# Substitutions in a nanobody against a Cro/CI family regulator

The starting design was a 117-residue nanobody (VHH) with no reliably modelled position on its target, a Cro/CI family transcriptional regulator or one domain of it. All structures and binding effects described here were computed, not measured.

Target sequence: MQIVLYQLRKQNDISQEKMADVIGKTSVSYRNKELGRTDFSSSEMFKIANFFHKSISEIFIDNTTQSVN

Starting nanobody: EVQLVESGGGLVQPGGSLRLSCAASGGSLSTYTTGWFRQAPGKEREFVAAINTSRGLTAYADSVKGRFTISADNSKNTAYLQMNSLKPEDTAVYYCAKQRGFTGYDWGQGTLVTVSS

In silico complex, binder last:
């Protein structure tokens, strides 16, 4: 579960469908990643970080070793 | 390896309350995100609530917001789900889950909650 991402999305009243569009995936695929069932790729994490105007480390906690520079 | 044991499930009338417990051993809950998920027959497992005490974060599914409260007692290495104003739609097997710093969850065996008159 990406708690910070979930909170950010809910606080800004953004649907999972909208976030799926941001990363170029289906709503089901996005939901599975947000819940921690599957991982976000480095590309997907960058797209989400840019969308929220935050760093990857501000949004994603404790579920990947795919850190970026 | 962390082991998780849920307890507190049972039969309750609509409008009633239950408190679920998730006792962890083999690791500290304070170092991981801990959550509750539930699964009704014929449905996929759905998110209910999550807590990360080291970051002071909580999250709730919309269907339970205002009715359920997640908490943790780090001294007892136990997470709790206080369920108030229970509805028949809350009937499910409730699973405690601990998320590691990599993909996946450690799951408990589940505790059945039945809300029926």
């Amino acid at each position: 579960m990406q708690i910070v991402l979930y909170q950010l999305r809910k606080q800004n009243d953004i649907s999972q469908e909208k976030m799926a569009d941001v990363i170029g995936k289906t709503s089901v695929s996005y939901r599975n990643k947000e819940l921690g069932r599957t991982d976000f790729s480095s590309s997907e994490m960058f797209k989400i970080a840019n969308f929220f105007h935050k760093s990857i480390s501000e949004i994603f906690i404790d579920n990947t070793t795919q850190s970026v520079n | 390896e962390v082991q998780l044991v849920e307890s507190g499930g049972g039969l309750v009338q609509p409008g009633g309350s239950l408190r679920l417990s998730c006792a962890a051993s083999g690791g500290s809950l304070s170092t991981y995100t801990t959550g509750w998920f539930r699964q009704a027959p014929g449905k996929e497992r759905e998110f209910v609530a999550a807590i990360n005490t080291s970051r002071g974060l909580t999250a709730y599914a919309d269907s339970v917001k205002g009715r359920f409260t997640i908490s943790a007692d780090n001294s007892k290495n136990t997470a709790y789900l206080q369920m108030n104003s229970l509805k028949p739609e809350d009937t499910a097997v409730y699973y405690c889950a601990k998320q590691r710093g990599f993909t996946g969850y450690d799951w408990g065996q589940g505790t059945l909650v039945t809300v029926s008159s």

Numbering runs sequentially along each chain, without an antibody scheme. Each candidate was made from, and compared with, the best design so far, called the baseline. All substitutions were in the nanobody.

## Side chains in CDR2 and CDR3

With Gly101Arg in CDR3, predicted binding went up. The nanobody now had a defined pose, with the arginine just grazing target Asp62, Asn63 and Thr64. Such light contacts hardly explained the gain, although replacing glycine may have stiffened the loop. This candidate became the baseline.

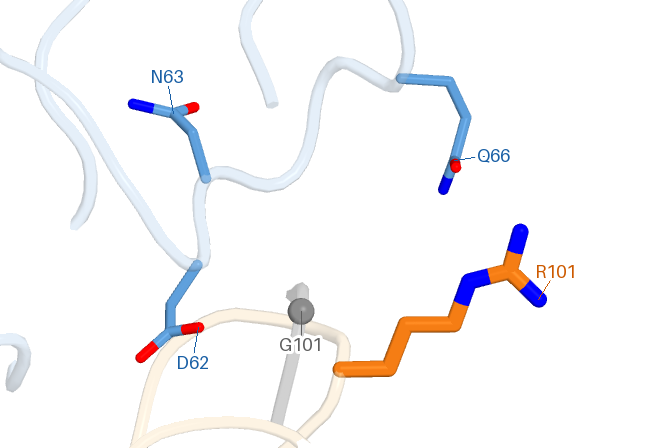
Gly101Arg beside target Asp62, Asn63 and Gln66, with the old side chain gray, the new one orange and target residues blue. Throughout, dashed lines are the polar contacts of just the one model drawn; the discussion ignores those that don't recur across predictions.

After Leu57Tyr in CDR2, affinity was expected to fall sharply. Leucine had rested against a hydrophobic patch formed by target Ile3, Val4 and Ile61. The candidate had no dependable pose, perhaps because the larger, rigid ring fitted that patch poorly.

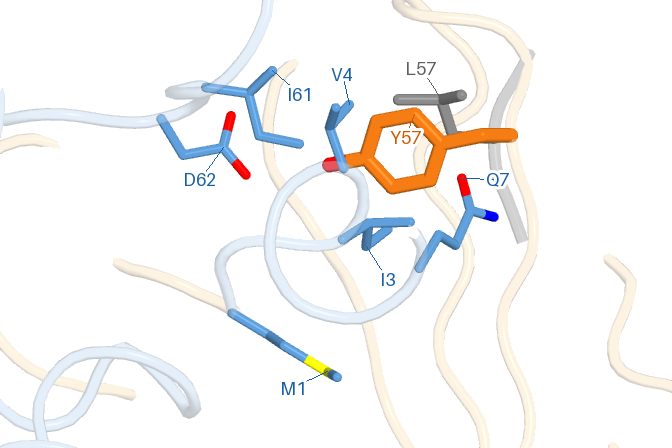
Leu57Tyr overlaid on the baseline pose, near target Ile3, Val4 and Ile61.

Judged against the baseline, Tyr105Ile in CDR3 greatly diminished predicted binding and left the pose uncertain. Tyrosine had hydrogen-bonded to the backbone of target Met1 and Leu35 and lain against Leu35 and Gly36. Isoleucine, which branches close to the backbone, may have had an awkward shape for this surface.

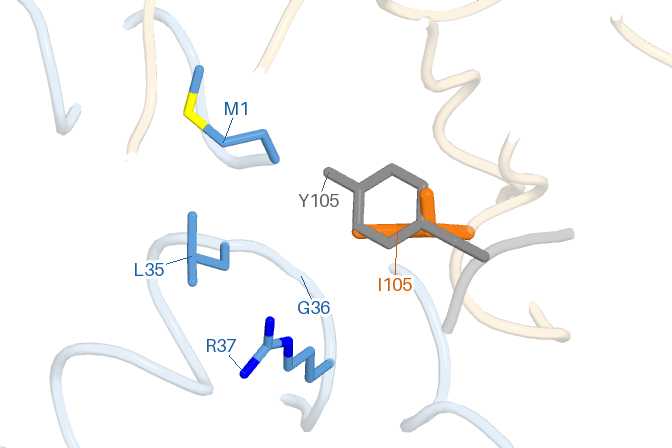
Tyr105Ile near target Met1, Leu35, Gly36 and Arg37.

## Combinations across the loops

Modelled binding went down with Tyr32Asn, Arg55Trp and Gly104Leu together. Tyr32 in CDR1 had contacted target Asp62, Arg55 in CDR2 had leaned on target Ile61, and Gly104 in CDR3 had shared a backbone hydrogen bond with target Gly36. No clear pose remained, and the three effects could not be separated.

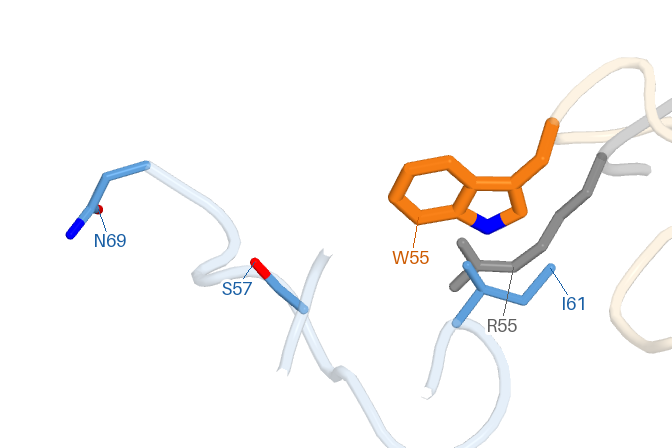
Arg55Trp near target Ser57, Ile61 and Asn69.

With Ser30Asn, Tyr32Asn and Thr33Asn in CDR1, affinity was predicted to decrease, and placement became unreliable. Ser30 had made no lasting contact. Thr33, however, had touched target Ile3 and hydrogen-bonded to target Asp62 through both backbone and side chain, making its replacement a plausible contributor.

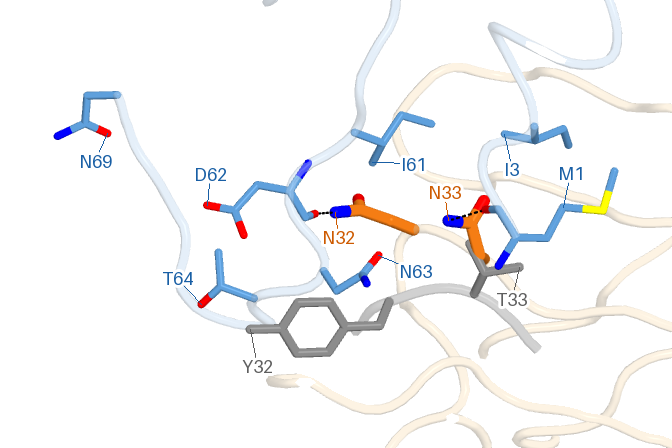
Thr33Asn and Tyr32Asn near target Ile3, Ile61 and Asp62.

Relative to the baseline, Ala50Asn, Asn52Asp and Gln99Gly conferred much weaker predicted binding, with no settled pose. In CDR2, Ala50 had sat against target Ile3 and Asn52 had hydrogen-bonded to target Asp62. Gln99 in CDR3 had bonded to the backbone of target Met1. A polar group beside a hydrophobe, an acid beside an acid or a missing side chain could each have been costly.

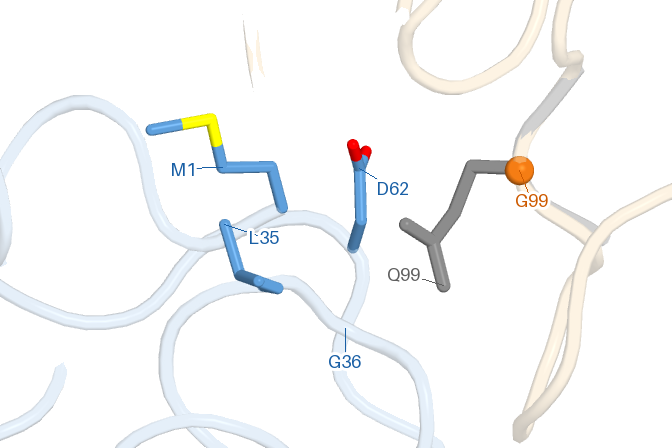
Gln99Gly overlaid on the baseline pose, near target Met1, Leu35, Gly36 and Asp62.

Computed binding dropped steeply with Thr58Trp, Ala59Tyr and Gln99Ile, and the pose was lost. In CDR2, the Thr58 backbone had hydrogen-bonded to target Gln7, and Ala59 had met target Tyr6. Two large rings may have crowded this helix, while isoleucine could not reproduce the side-chain hydrogen bond of Gln99.

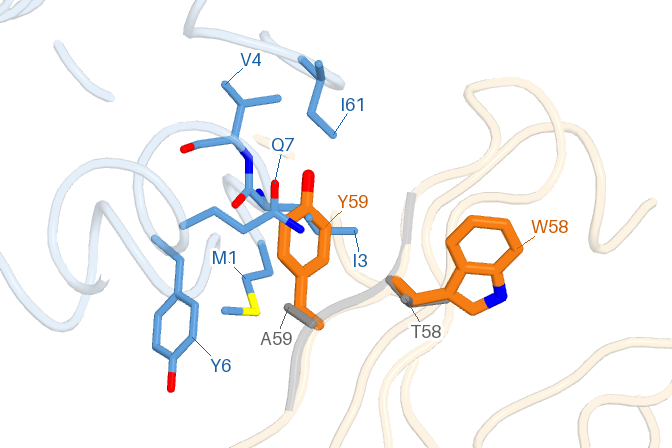
Ala59Tyr and Thr58Trp overlaid on the baseline pose, near target Ile3, Tyr6 and Gln7.

## Around target Ile61 to Thr64

After Arg55Asn, affinity was expected to decrease, and the orientation became uncertain. Arginine had lain against target Ile61, presumably using its long, flexible stem, which neither asparagine nor the earlier tryptophan offered.

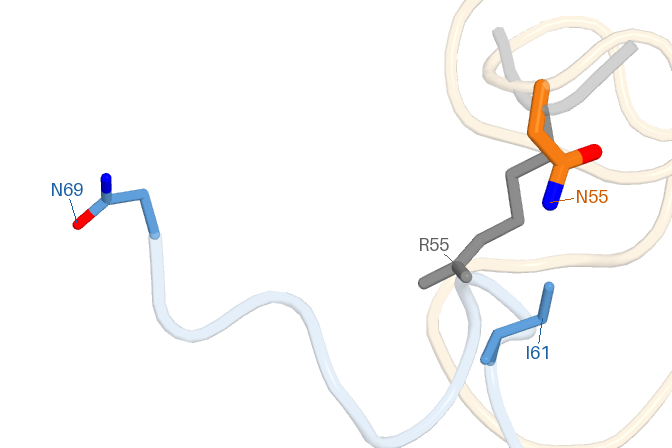
Arg55Asn near target Ile61 and Asn69.

Compared with the baseline, Thr33Asn alone greatly diminished predicted binding and gave no trustworthy pose. Threonine's methyl and hydroxyl groups probably suited the neighbouring target Ile3 and Asp62, respectively, whereas asparagine lacks the methyl. Why the earlier CDR1 combination containing it had suffered less was unclear.

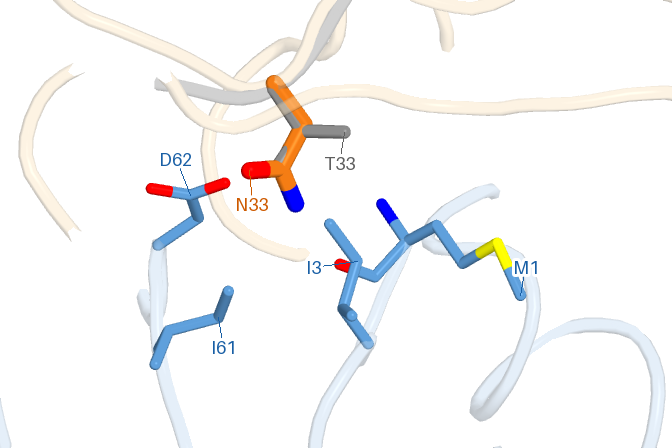
Thr33Asn overlaid on the baseline pose, near target Ile3, Ile61 and Asp62.

Predicted binding went up with Tyr32Ser and Phe102Ala. Serine only brushed target Asp62, where tyrosine had made fuller contact. Phe102 in CDR3 had lacked a steady partner, and alanine lightly touched target Thr64. Nanobody Ala50 also gained contact with target Met1, and nanobody Gln99 with target Gly36. Removing bulk may have allowed closer seating, though neither substitution was isolated. Both entered the baseline.

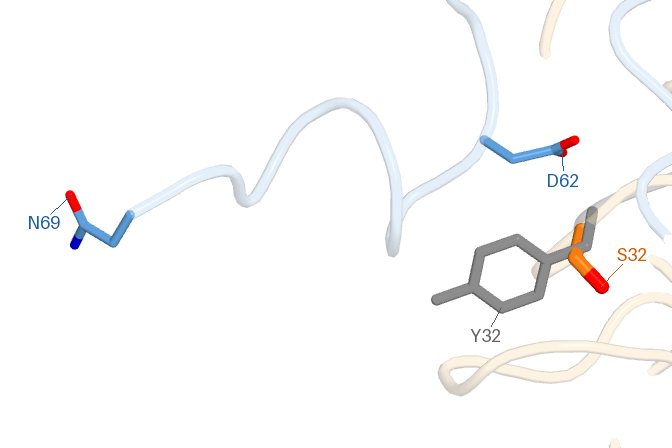
Tyr32Ser near target Asp62 and Asn69.

With Ser32Phe and Arg101Gly, affinity was predicted to fall markedly, and no firm pose emerged. A ring returned where serine had skimmed target Asp62, and the arginine that now rested on target Thr64 was removed. The loss was consistent with the earlier gains, both of which this pair partly or wholly reversed.

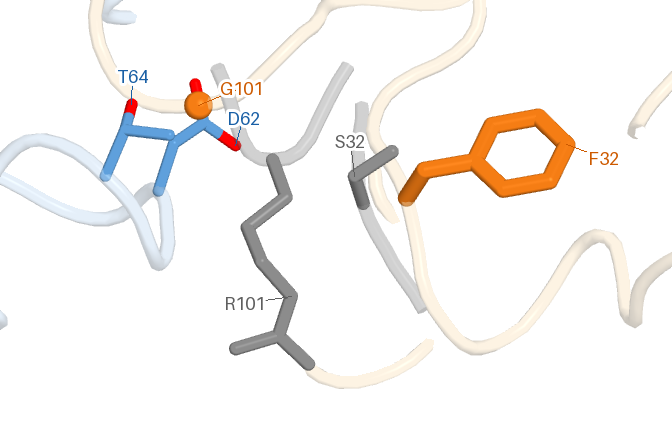
Arg101Gly and Ser32Phe overlaid on the baseline pose, near target Asp62 and Thr64.

## The target's N-terminus and adjoining loops

Against the baseline, Ala50Ser, Leu57Thr and Tyr105Arg conferred far weaker predicted binding and an unresolved pose. The first two put hydroxyl groups where nonpolar side chains had covered target Met1, Ile3, Val4 and Ile61. The third put a positive charge where tyrosine had contacted target Arg37. Any of these could have contributed.

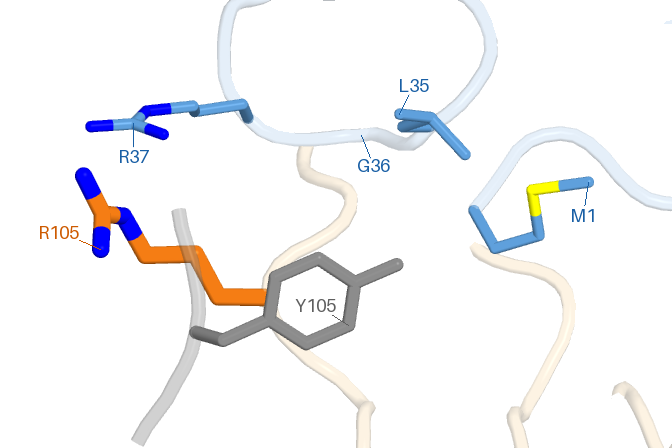
Tyr105Arg near target Met1, Leu35, Gly36 and Arg37.

Modelled binding went down sharply with Asn52Asp and Arg101Phe, although a pose persisted. Asn52 had lightly touched target Ile3, Ile61 and Asp62, and aspartate now placed a negative charge near that acid. Phenylalanine kept the contact with target Thr64, but nanobody Gln99 lost its packing against target Gly36. Repulsion was a likely but unisolated cause.

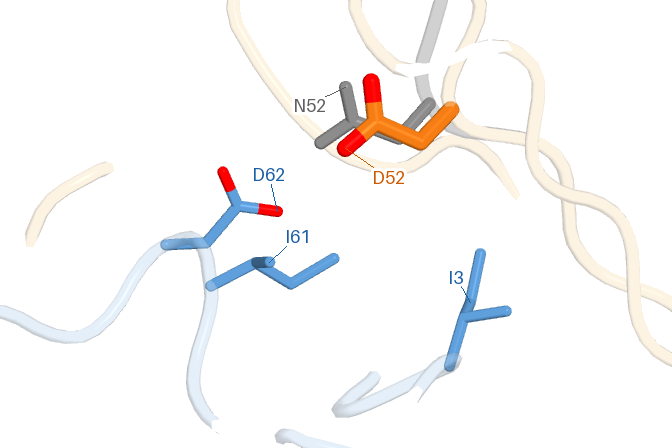
Asn52Asp near target Ile3, Ile61 and Asp62.

After Ala97Ser, Thr103Ser and Tyr105Leu in CDR3, affinity was expected to increase. Position 97 made no steady contact before or after. Ser103 merely grazed target Arg37, Thr38 and Asp39, giving up threonine's packing on Thr38 and hydrogen bond to Asp39. Leu105 kept contact with target Gly36 and Arg37 but lost tyrosine's hydrogen bonds, which were evidently dispensable in this combination.

In the nanobody framework, Phe37 newly met target Leu35, while Arg45 approached the like-charged target Arg37. The added hydrophobic contact may have helped, but the contacts did not fully explain the gain. All three substitutions were carried forward.

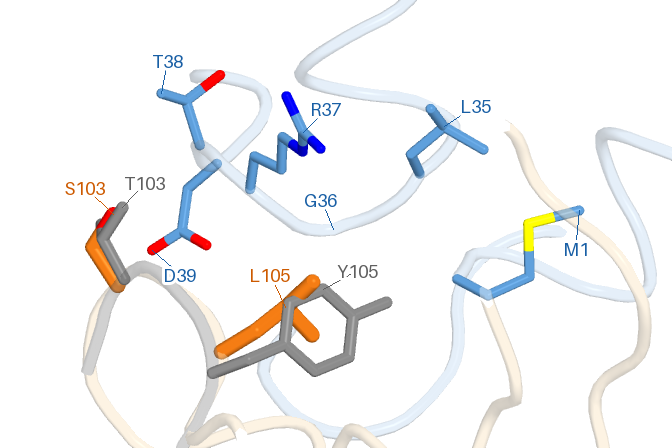
Tyr105Leu and Thr103Ser near target Leu35, Gly36, Arg37, Thr38 and Asp39.

## CDR2 at the target's first helix

Judged against the new baseline, Ala59Leu greatly diminished predicted binding and left no reliable pose. Alanine had nestled against target Ile3 and Tyr6. Together with the earlier tyrosine candidate, this suggested room for only a small side chain.

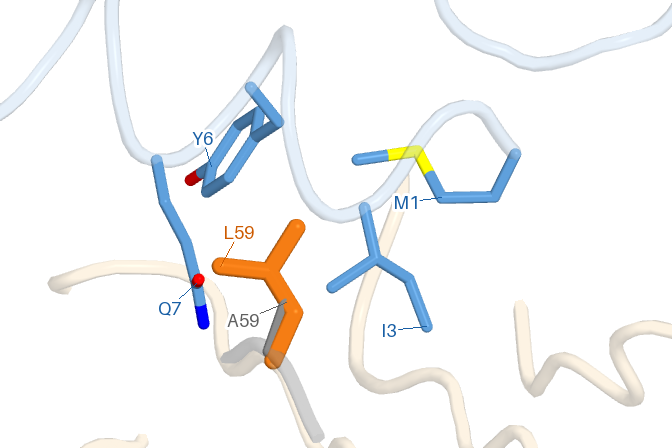
Ala59Leu overlaid on the baseline pose, near target Ile3, Tyr6 and Gln7.

Computed binding fell steeply with Leu57Phe, Arg101Leu and Gly104Arg, and placement was again uncertain. Leu57 had contacted target Ile3, Arg101 had grazed target Asn63, and Gly104 had skimmed target Gly36 and Arg37. Another ring at 57, the loss of Arg101, or bulk and charge near target Arg37 might each have been responsible.

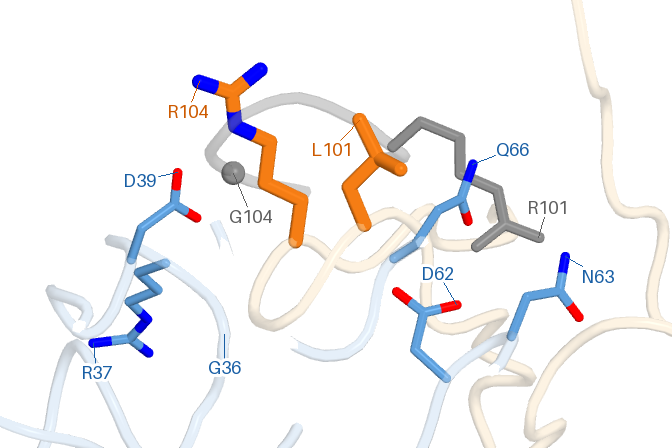
Arg101Leu and Gly104Arg near target Gly36, Arg37, Asp62 and Asn63.

With Thr58Leu, affinity was predicted to decrease greatly, and the pose was ill-defined. Threonine had engaged target Gln7 only through its backbone, so direct contacts did not explain the loss. Its side chain may have supported the local strand geometry.

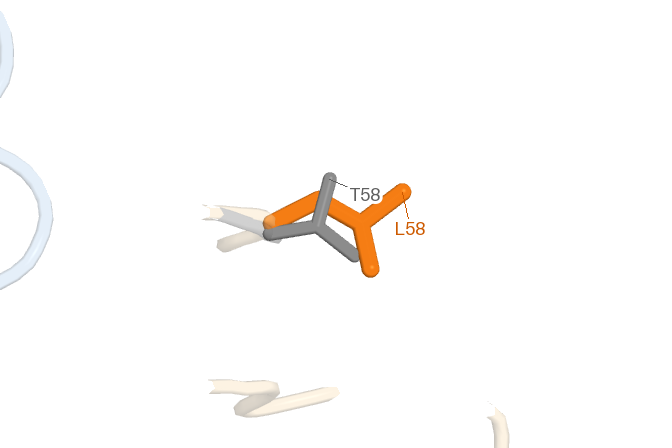
Thr58Leu overlaid on the baseline pose, with no target residue close enough to be drawn.

## What the predictions favored

The best design carried Tyr32Ser, Ala97Ser, Gly101Arg, Phe102Ala, Thr103Ser and Tyr105Leu. Its predicted binding was far better than that of the starting design, and its interface was modelled with confidence.

Final nanobody: EVQLVESGGGLVQPGGSLRLSCAASGGSLSTSTTGWFRQAPGKEREFVAAINTSRGLTAYADSVKGRFTISADNSKNTAYLQMNSLKPEDTAVYYCSKQRRASGLDWGQGTLVTVSS

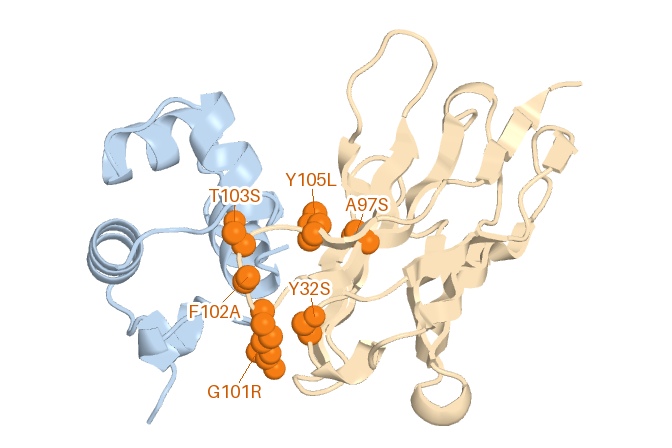
The final complex, with the target pale blue, the nanobody pale orange and side chains that differ from the start shown as orange spheres.

The predictions favored closely fitting nonpolar side chains over target Met1, Ile3 and Tyr6, supplied by nanobody Phe47, Ala50, Leu57 and Ala59. Nearby, the backbones of nanobody Thr58 and Tyr60 hydrogen-bonded to target Gln7 and Tyr6, and nanobody Asp62 formed a salt bridge with target Lys10.

Target Asp62 was best met by neutral hydrogen-bonding residues, nanobody Thr33 and Asn52, with the long nanobody Arg55 against target Ile61. Nanobody Phe37 and Leu105 covered target Leu35 to Arg37, while nanobody Gln99 bonded to the backbone of target Met1 and Gly36. Arginine was preferred at 101 despite its sparse contacts, and small residues at 32 and 102 were favored as a pair.

Single substitutions argued against asparagine at 33 or 55, tyrosine at 57, leucine at 58 or 59, and isoleucine at 105. Combinations suggested, less firmly, avoiding polar groups at 50, an acid at 52, loss of glutamine at 99, bulk at 104 and added positive charge near target Arg37.